Nanobody variants against a Micrococcaceae tetratricopeptide repeat protein

The site on this target, a tetratrico peptide repeat group 5 domain-containing protein from Micrococcaceae, posed a problem of mixed chemistry. Its largely helical surface placed nonpolar side chains among charged ones, so a binder had to cover the former without leaving the latter buried and unpaired. All structures and binding changes described here came from computational prediction, and none was measured experimentally.

Target sequence: MRCARCADPAPPTSTARCRPPRPSPWRSMCAAGTELIMDSWQHRIDGFWQAAPSKDAMTLGVELELLVESGIPAGHAAFERASLHDYLGEEEQAIPLYRMALESGTLSPAKCSEARIQLASSLRNIGEPGPAAAVLQDIGPDDPLHADAQAFLALALFDAAEASAALKTALTALAPALQLYAGPVRRYAQELGNRHLPETR

Starting nanobody: EVQLVESGGGLVQPGGSLTLSCAASGFTFSDNAMAWYRQAPGKKRELVAGITKSGNTHYMDSVKGRFTISRDNAKNSVYLQMNSLRAEDTAVYYCATLDETDSSNDDVWGQGTLVTVSS

Predicted starting complex, target first:
Amino acid sequence: MRCARCADPAPPTSTARCRPPRPSPWRSMCAAGTELIMDSWQHRIDGFWQAAPSKDAMTLGVELELLVESGIPAGHAAFERASLHDYLGEEEQAIPLYRMALESGTLSPAKCSEARIQLASSLRNIGEPGPAAAVLQDIGPDDPLHADAQAFLALALFDAAEASAALKTALTALAPALQLYAGPVRRYAQELGNRHLPETR
Amino acid sequence: EVQLVESGGGLVQPGGSLTLSCAASGFTFSDNAMAWYRQAPGKKRELVAGITKSGNTHYMDSVKGRFTISRDNAKNSVYLQMNSLRAEDTAVYYCATLDETDSSNDDVWGQGTLVTVSS
Repeated sequence: MRCARCADPAPPTSTARCRPPRPSPWRSMCAAGTELIMDSWQHRIDGFWQAAPSKDAMTLGVELELLVESGIPAGHAAFERASLHDYLGEEEQAIPLYRMALESGTLSPAKCSEARIQLASSLRNIGEPGPAAAVLQDIGPDDPLHADAQAFLALALFDAAEASAALKTALTALAPALQLYAGPVRRYAQELGNRHLPETR
Repeated sequence: EVQLVESGGGLVQPGGSLTLSCAASGFTFSDNAMAWYRQAPGKKRELVAGITKSGNTHYMDSVKGRFTISRDNAKNSVYLQMNSLRAEDTAVYYCATLDETDSSNDDVWGQGTLVTVSS
């Protein structure tokens, strides 16, 4: 994460009134990413974020607009604008820009997974954990950020009052890191849902 | 080598006007956003205004309506027209390209041009 700022959510303050968006097959669009072509502008963006903690919101807004309007691909520009809103605690403004970035088809697979996690964190922060959970399910087991996505999914499920599912998600993601008891923990985690929902595999 | 040479500073009275110029060399000027920064004594350097390669302008609230940034790609130059000057505008003014402002190293900045607003 850029400066790890995406992991700092505010407490939920609203009800979940939005329906979860339907998952989409973003993987094929994200797999067409062209990171190698854009190296020069990526260096400038990295420098922007390195300097960001020393600057106020107005300066950050102007400096970022100068960078993104100078030839950054539109999908990446939307992602950086969303990230700045998110950094400033403006999650409602970040959300549509994250969606625009994901819909562009120009992000690399890794950047798409980052954008989905950041979108979900913003959705959770504005009290929409259902939509947050839906977005995170698009990050599959082979994605390098799958465990990260499962952690944010557990948080979203907890906020949605699905405590058994939240704990199952978290323990299932944790189990591979355990030294002796991965099998028992994985098995007990699968059993958490049988009081509230049918068992599924 | 990237070089940015600022000029046009001086002593002016409050309410006066001044035009700063910046001559650029050592990079493809027309492909880069340009900006003016300023540094008052005892304060950190702050952004004043910027202009994209396509000519879109952005201003900090403290100068909006009083300052105008412009560029002339044929002359590799960027300008800052400063009107309605106030005592708080007293600073050394620096031009920059965004490629060269991503460093905190003082070697990235030129000498600047001093603007003093005094009655």

Numbering is sequential along each chain and follows no antibody scheme. In the starting model, nanobody A33, T52, H58 and L98 surrounded target L66, while framework residues L47 and M60 covered target T59 and V62. Nanobody Y37 and H58 formed hydrogen bonds with target E63 and E69, respectively, and D99 in CDR3 paired with target R44.

Design 1. A33W in CDR1 and D99K in CDR3 were made together, and predicted affinity was lower than for the starting nanobody. A33 had rested on target L66, and D99 had formed a salt bridge with target R44. The variant could not be placed reliably. The indole may have been too bulky, or the lysine repelled by the arginine, but the effects could not be separated. Neither mutation was kept.

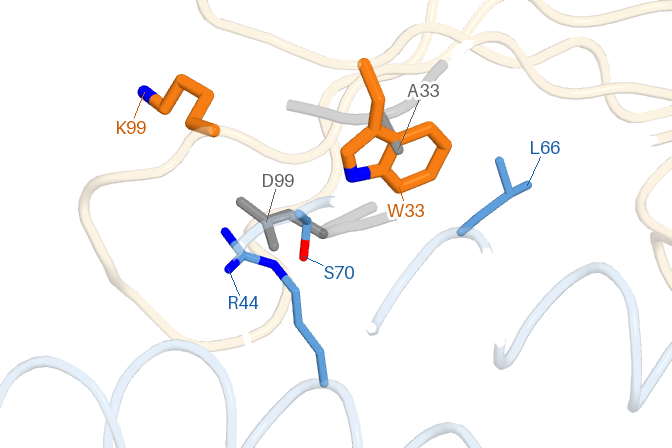
A33W and D99K near target R44, L66 and S70, with old side chains in gray, new ones in orange and target residues in blue. Throughout, dashed lines are the polar contacts of just the one model drawn; the description keeps to bonds found in a majority of the models.

Design 2. With I51Y in CDR2, predicted affinity fell far below that of the start. I51 had only grazed target L66, and no dependable binding mode emerged for the variant. So little contact did not explain the loss, although the larger ring may have disturbed the nanobody's own packing beneath CDR2. Isoleucine stayed.

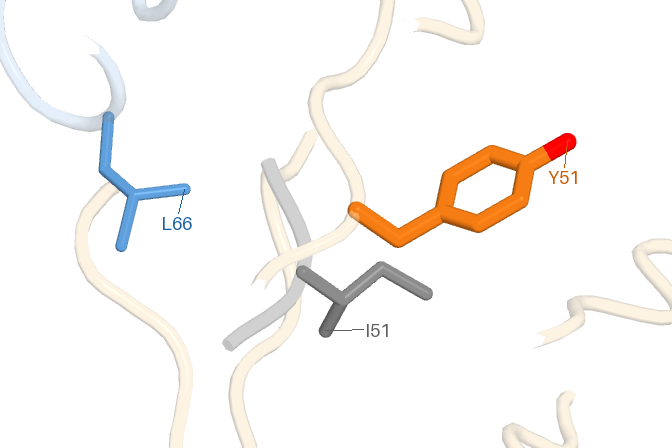
I51Y shown with target L66.

Design 3. D99Y alone was expected to enhance affinity over the start. The salt bridge to target R44 was gone, but the tyrosine lay against target R44, G47, F48, A51, E63 and L67 and formed hydrogen bonds with K55 and E63. Nanobody L98 also gained contact with target E63. A ring bridging both helical segments, with a polar tip to meet their charges, was apparently worth more than the ion pair. This became the best design so far.

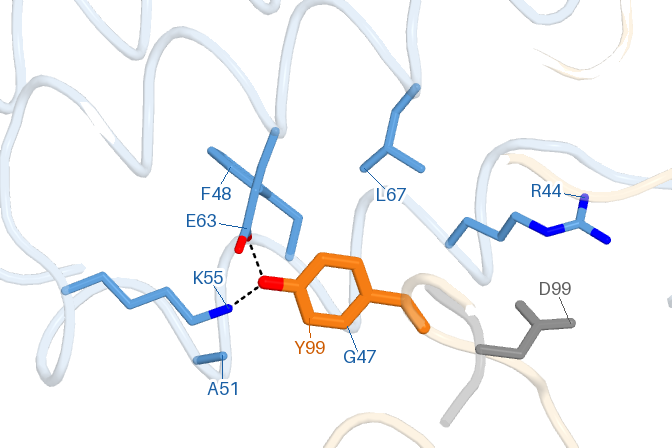
D99Y with target R44, G47, F48, A51, K55, E63 and L67, the old binder overlaid on the new pose.

Design 4. G50L was added to the D99Y design, and the predicted effect was strongly negative. G50, in CDR2, had made only marginal contact with target L66, and the leucine variant had no trustworthy pose. Although leucine might seem a match for a nonpolar patch, the lack of a side chain probably let the target helix approach closely. Glycine was retained.

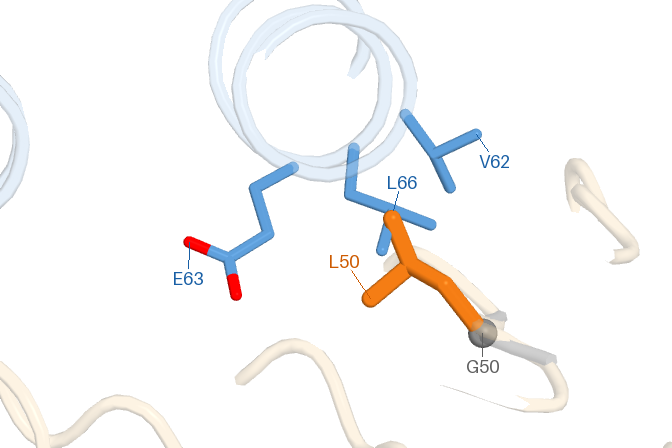
G50L with target V62, E63 and L66, the variant overlaid on the earlier design's pose.

Design 5. When A33P and the CDR3 mutation T101N were introduced together, predicted affinity rose above that of the D99Y design. Proline kept the alanine's contact with target L66 and also reached S70. T101 had leaned on target H43, whereas N101 found no consistent partner. Elsewhere, the backbones of nanobody T97 and L98 gained hydrogen bonds to target R44. The compact, rigid proline may have improved the fit, or releasing position 101 may have let CDR3 settle, so neither could be credited alone. Both were carried forward with D99Y.

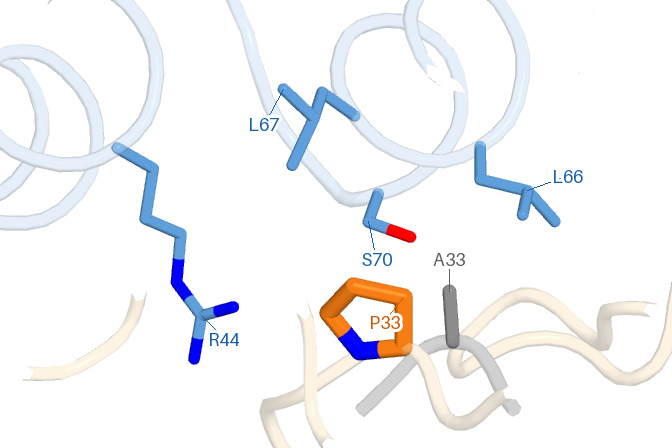
A33P shown with target R44, L66, L67 and S70.

Design 6. N56Y in CDR2 gave much lower predicted affinity than design 5, the best design so far. The asparagine had sat at the fringe of target E69, and the variant's placement was too uncertain to assign contacts. An aromatic ring may have crowded this edge or changed the loop's shape, but the contacts offered no clear cause. The mutation was dropped.

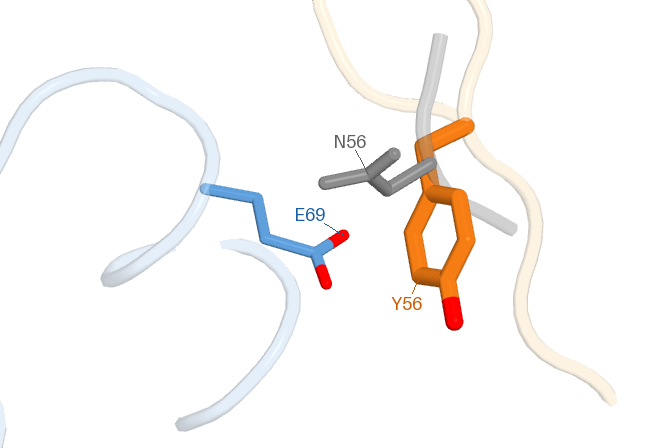
N56Y shown with target E69.

Design 7. G50S was expected to reduce affinity greatly relative to design 5. Where glycine had just brushed target L66, serine left the complex without a reliable arrangement. Since a small polar residue fared as badly as a larger nonpolar one, the position probably needed either the space or the backbone freedom that glycine provides. G50 again stayed.

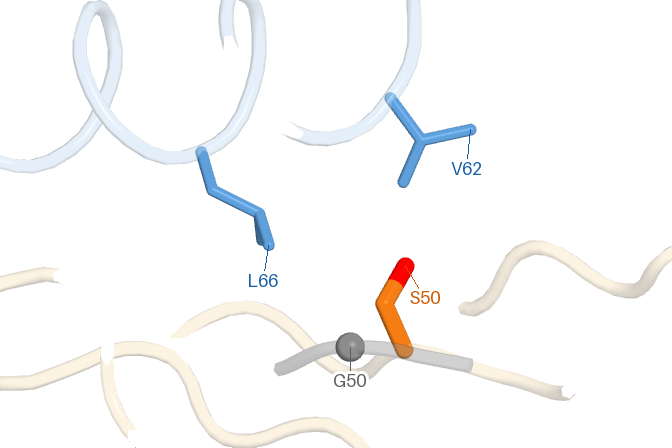
G50S shown with target V62 and L66.

Design 8. L98Y and E100T were combined in CDR3, and predicted affinity fell steeply from design 5. Y98 kept the backbone hydrogen bond to target R44 and the packing against E63 and L67. It added a hydrogen bond to target E63 but lost the leucine's contact with L66. T100 still touched target R44, without the glutamate's salt bridge. Nanobody H58 also left target L66, nanobody T97 lost its backbone bond to target R44, and nanobody Y99 parted from target G47, while nanobody N105 gained contact with target H43. Poorer coverage of target L66 was a plausible cause, though the pairing left this unproven. Both mutations were discarded.

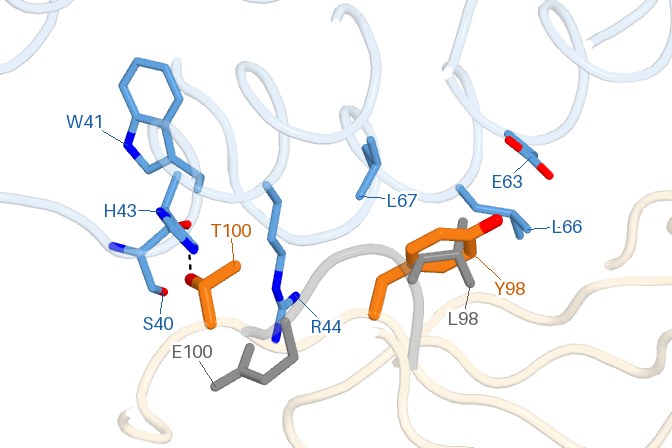
L98Y and E100T with target S40, W41, H43, R44, E63, L66 and L67.

Design 9. For Y99F, the predicted effect relative to design 5 was negative. Removing the hydroxyl eliminated the hydrogen bonds to target K55 and E63, and the ring gave up target G47, F48, A51 and E63, touching only R44. That arginine also lost its bonds to the backbones of nanobody T97 and L98 and its salt bridge with nanobody E100. The hydroxyl seemed to hold the ring in place, and with it the surrounding loop. Tyrosine was kept.

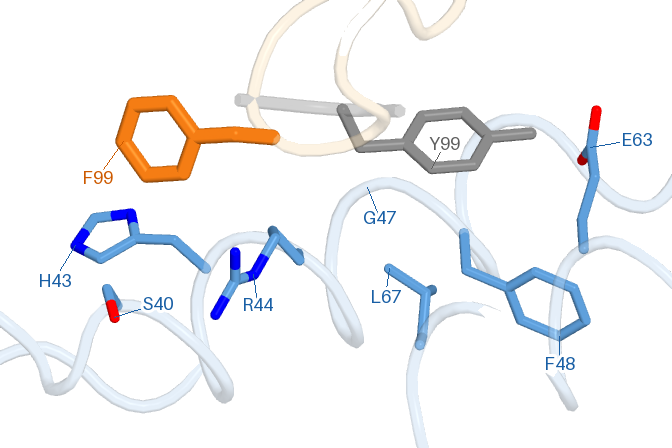
Y99F with target S40, H43, R44, G47, F48, E63 and L67.

Design 10. G50E together with E100D left predicted affinity far lower than in design 5. G50 had lightly touched target L66, and E100 had packed and paired with target R44. No credible pose was obtained for the replacements. Aspartate preserved the charge with a shorter reach, while glutamate put bulk and charge beside a nonpolar residue. The earlier results at position 50 made G50E the likelier cause, but E100D was not tested alone. Neither was adopted.

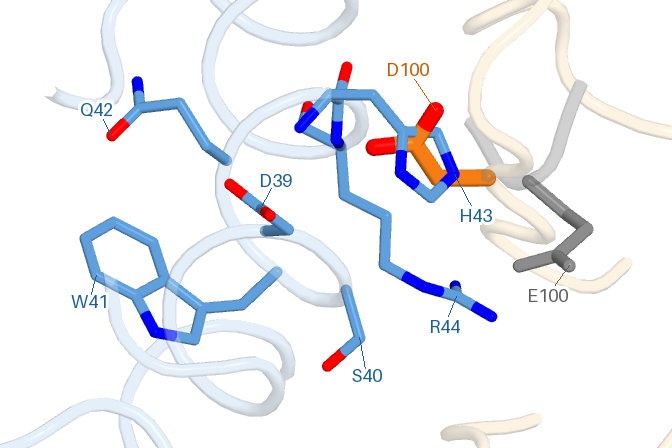
E100D with target D39, S40, W41, Q42, H43 and R44, the variant overlaid on the earlier design's pose.

Design 11. Y99W was expected to reduce affinity compared with design 5. Like phenylalanine, tryptophan contacted only target R44, losing the wider packing and the hydrogen bonds to target K55 and E63. The salt bridge from nanobody E100 also disappeared. A larger ring with an NH donor evidently could not reproduce the shape and hydroxyl position of tyrosine, which remained.

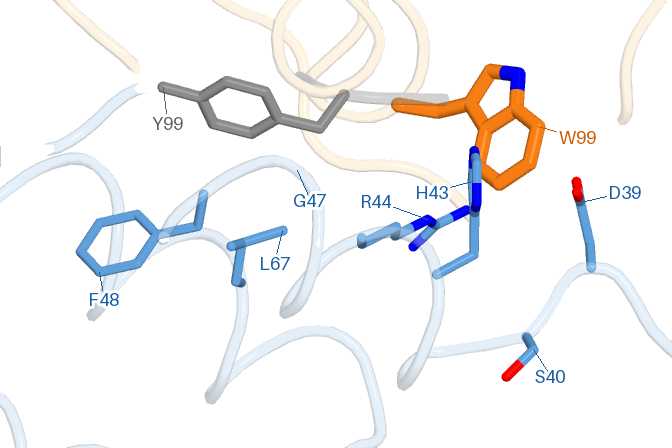
Y99W with target D39, S40, H43, R44, G47, F48 and L67.

Design 12. With H58Y in CDR2, predicted affinity was essentially unchanged. Both rings lay against target V62 and L66 and formed a hydrogen bond with E69, and tyrosine additionally touched target E65. Either polar aromatic residue appeared able to fill this role. Design 5, with histidine, remained the best design so far.

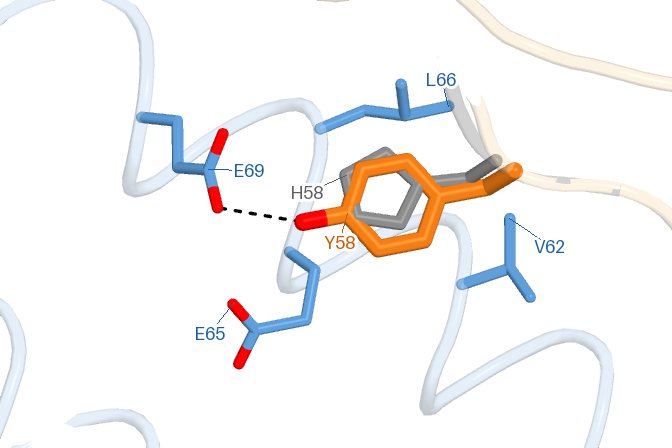
H58Y with target V62, E65, L66 and E69.

Design 13. P33Q had a strongly negative predicted effect on design 5. Glutamine formed a hydrogen bond with target S70 in place of the proline's packing against L66 and S70. The backbone bonds from nanobody T97 and L98 to target R44 vanished as well, even though N101 was still present. This suggested that a compact nonpolar residue suited position 33 and that proline helped support the neighboring CDR3 contacts. Proline was retained.

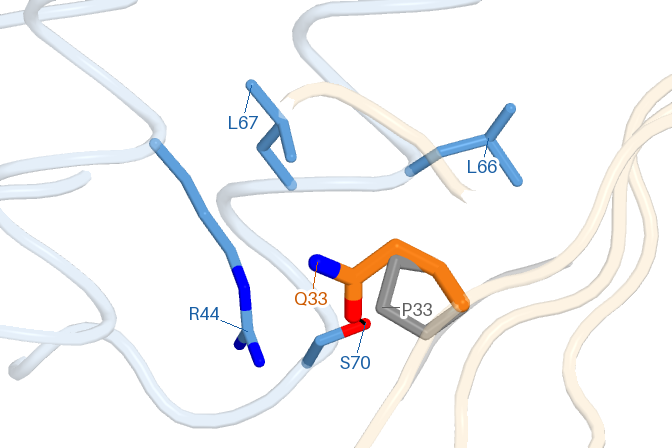
P33Q with target R44, L66, L67 and S70.

Design 14. After L98R, predicted affinity fell sharply relative to design 5. Leucine had nestled against target E63, L66 and L67 while its backbone bonded to R44. The arginine variant yielded no convincing complex. Target E63 offered a possible partner, but a long cation was probably ill suited to the target's leucines and nearby R44. Design 8 had likewise hinted at a need for aliphatic packing here, and L98 stayed.

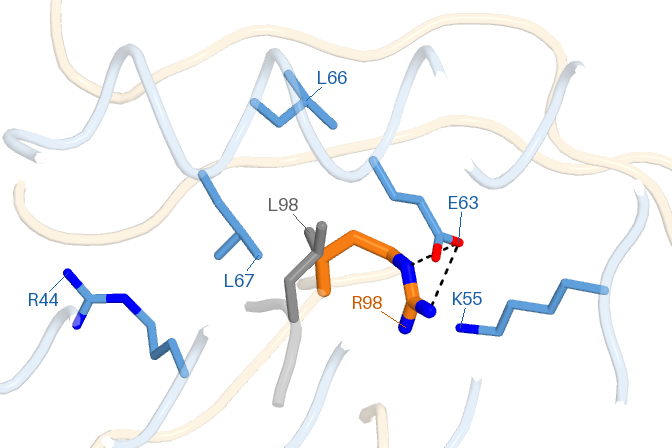
L98R with target R44, K55, E63, L66 and L67.

Design 15. E100F gave higher predicted affinity than design 5. The glutamate's packing and salt bridge with target R44 gave way to only glancing contact between phenylalanine and target H43 and R44. Meanwhile, nanobody P33 gained contact with target R44, and nanobody D102 with target H43. The ring's own contacts did not explain the gain, which may have come from a rearrangement around the arginine. The mutation was kept.

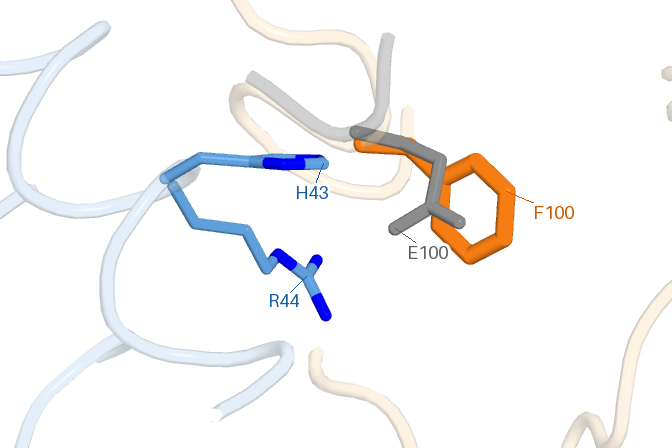
E100F with target H43 and R44.

Design 15 was the best of the series, carrying A33P, D99Y, E100F and T101N. Its predicted affinity was far higher than that of the start, and its interface was modelled with confidence.

Final nanobody: EVQLVESGGGLVQPGGSLTLSCAASGFTFSDNPMAWYRQAPGKKRELVAGITKSGNTHYMDSVKGRFTISRDNAKNSVYLQMNSLRAEDTAVYYCATLYFNDSSNDDVWGQGTLVTVSS

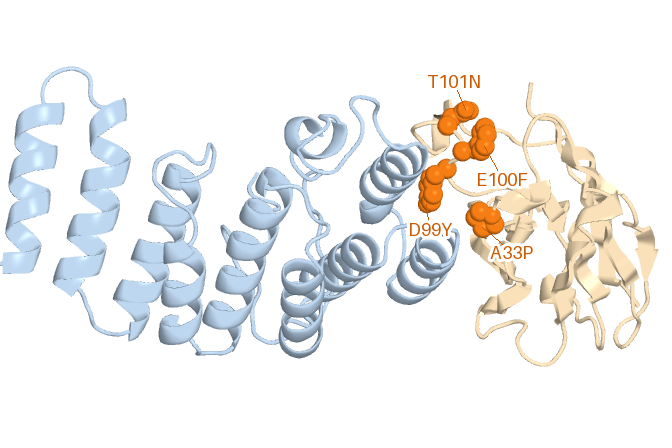
The whole final complex, with the target in pale blue, the nanobody in pale orange and side chains that differ from the start as orange spheres.

Overall, the predictions favored a close fit around target L66, supplied by a compact nonpolar residue at nanobody position 33, leucine at 98, and histidine or tyrosine at 58, which also bonded to target E69. At position 99 they favored tyrosine over the other aromatics tried, as it combined broad packing with hydrogen bonds to target K55 and E63. Target R44 needed no salt bridge in the final model, where nanobody N32, T97 and the L98 backbone supplied hydrogen bonds, and phenylalanine was preferred to glutamate at position 100. Framework Y37, L47, M60 and D61, along with T52 and K53 in CDR2, also contributed contacts but were never varied. The predictions disfavored every replacement tried for nanobody G50, tyrosine at 51 or 56, arginine at 98, and changes that gained a hydrogen bond while giving up packing against target L66.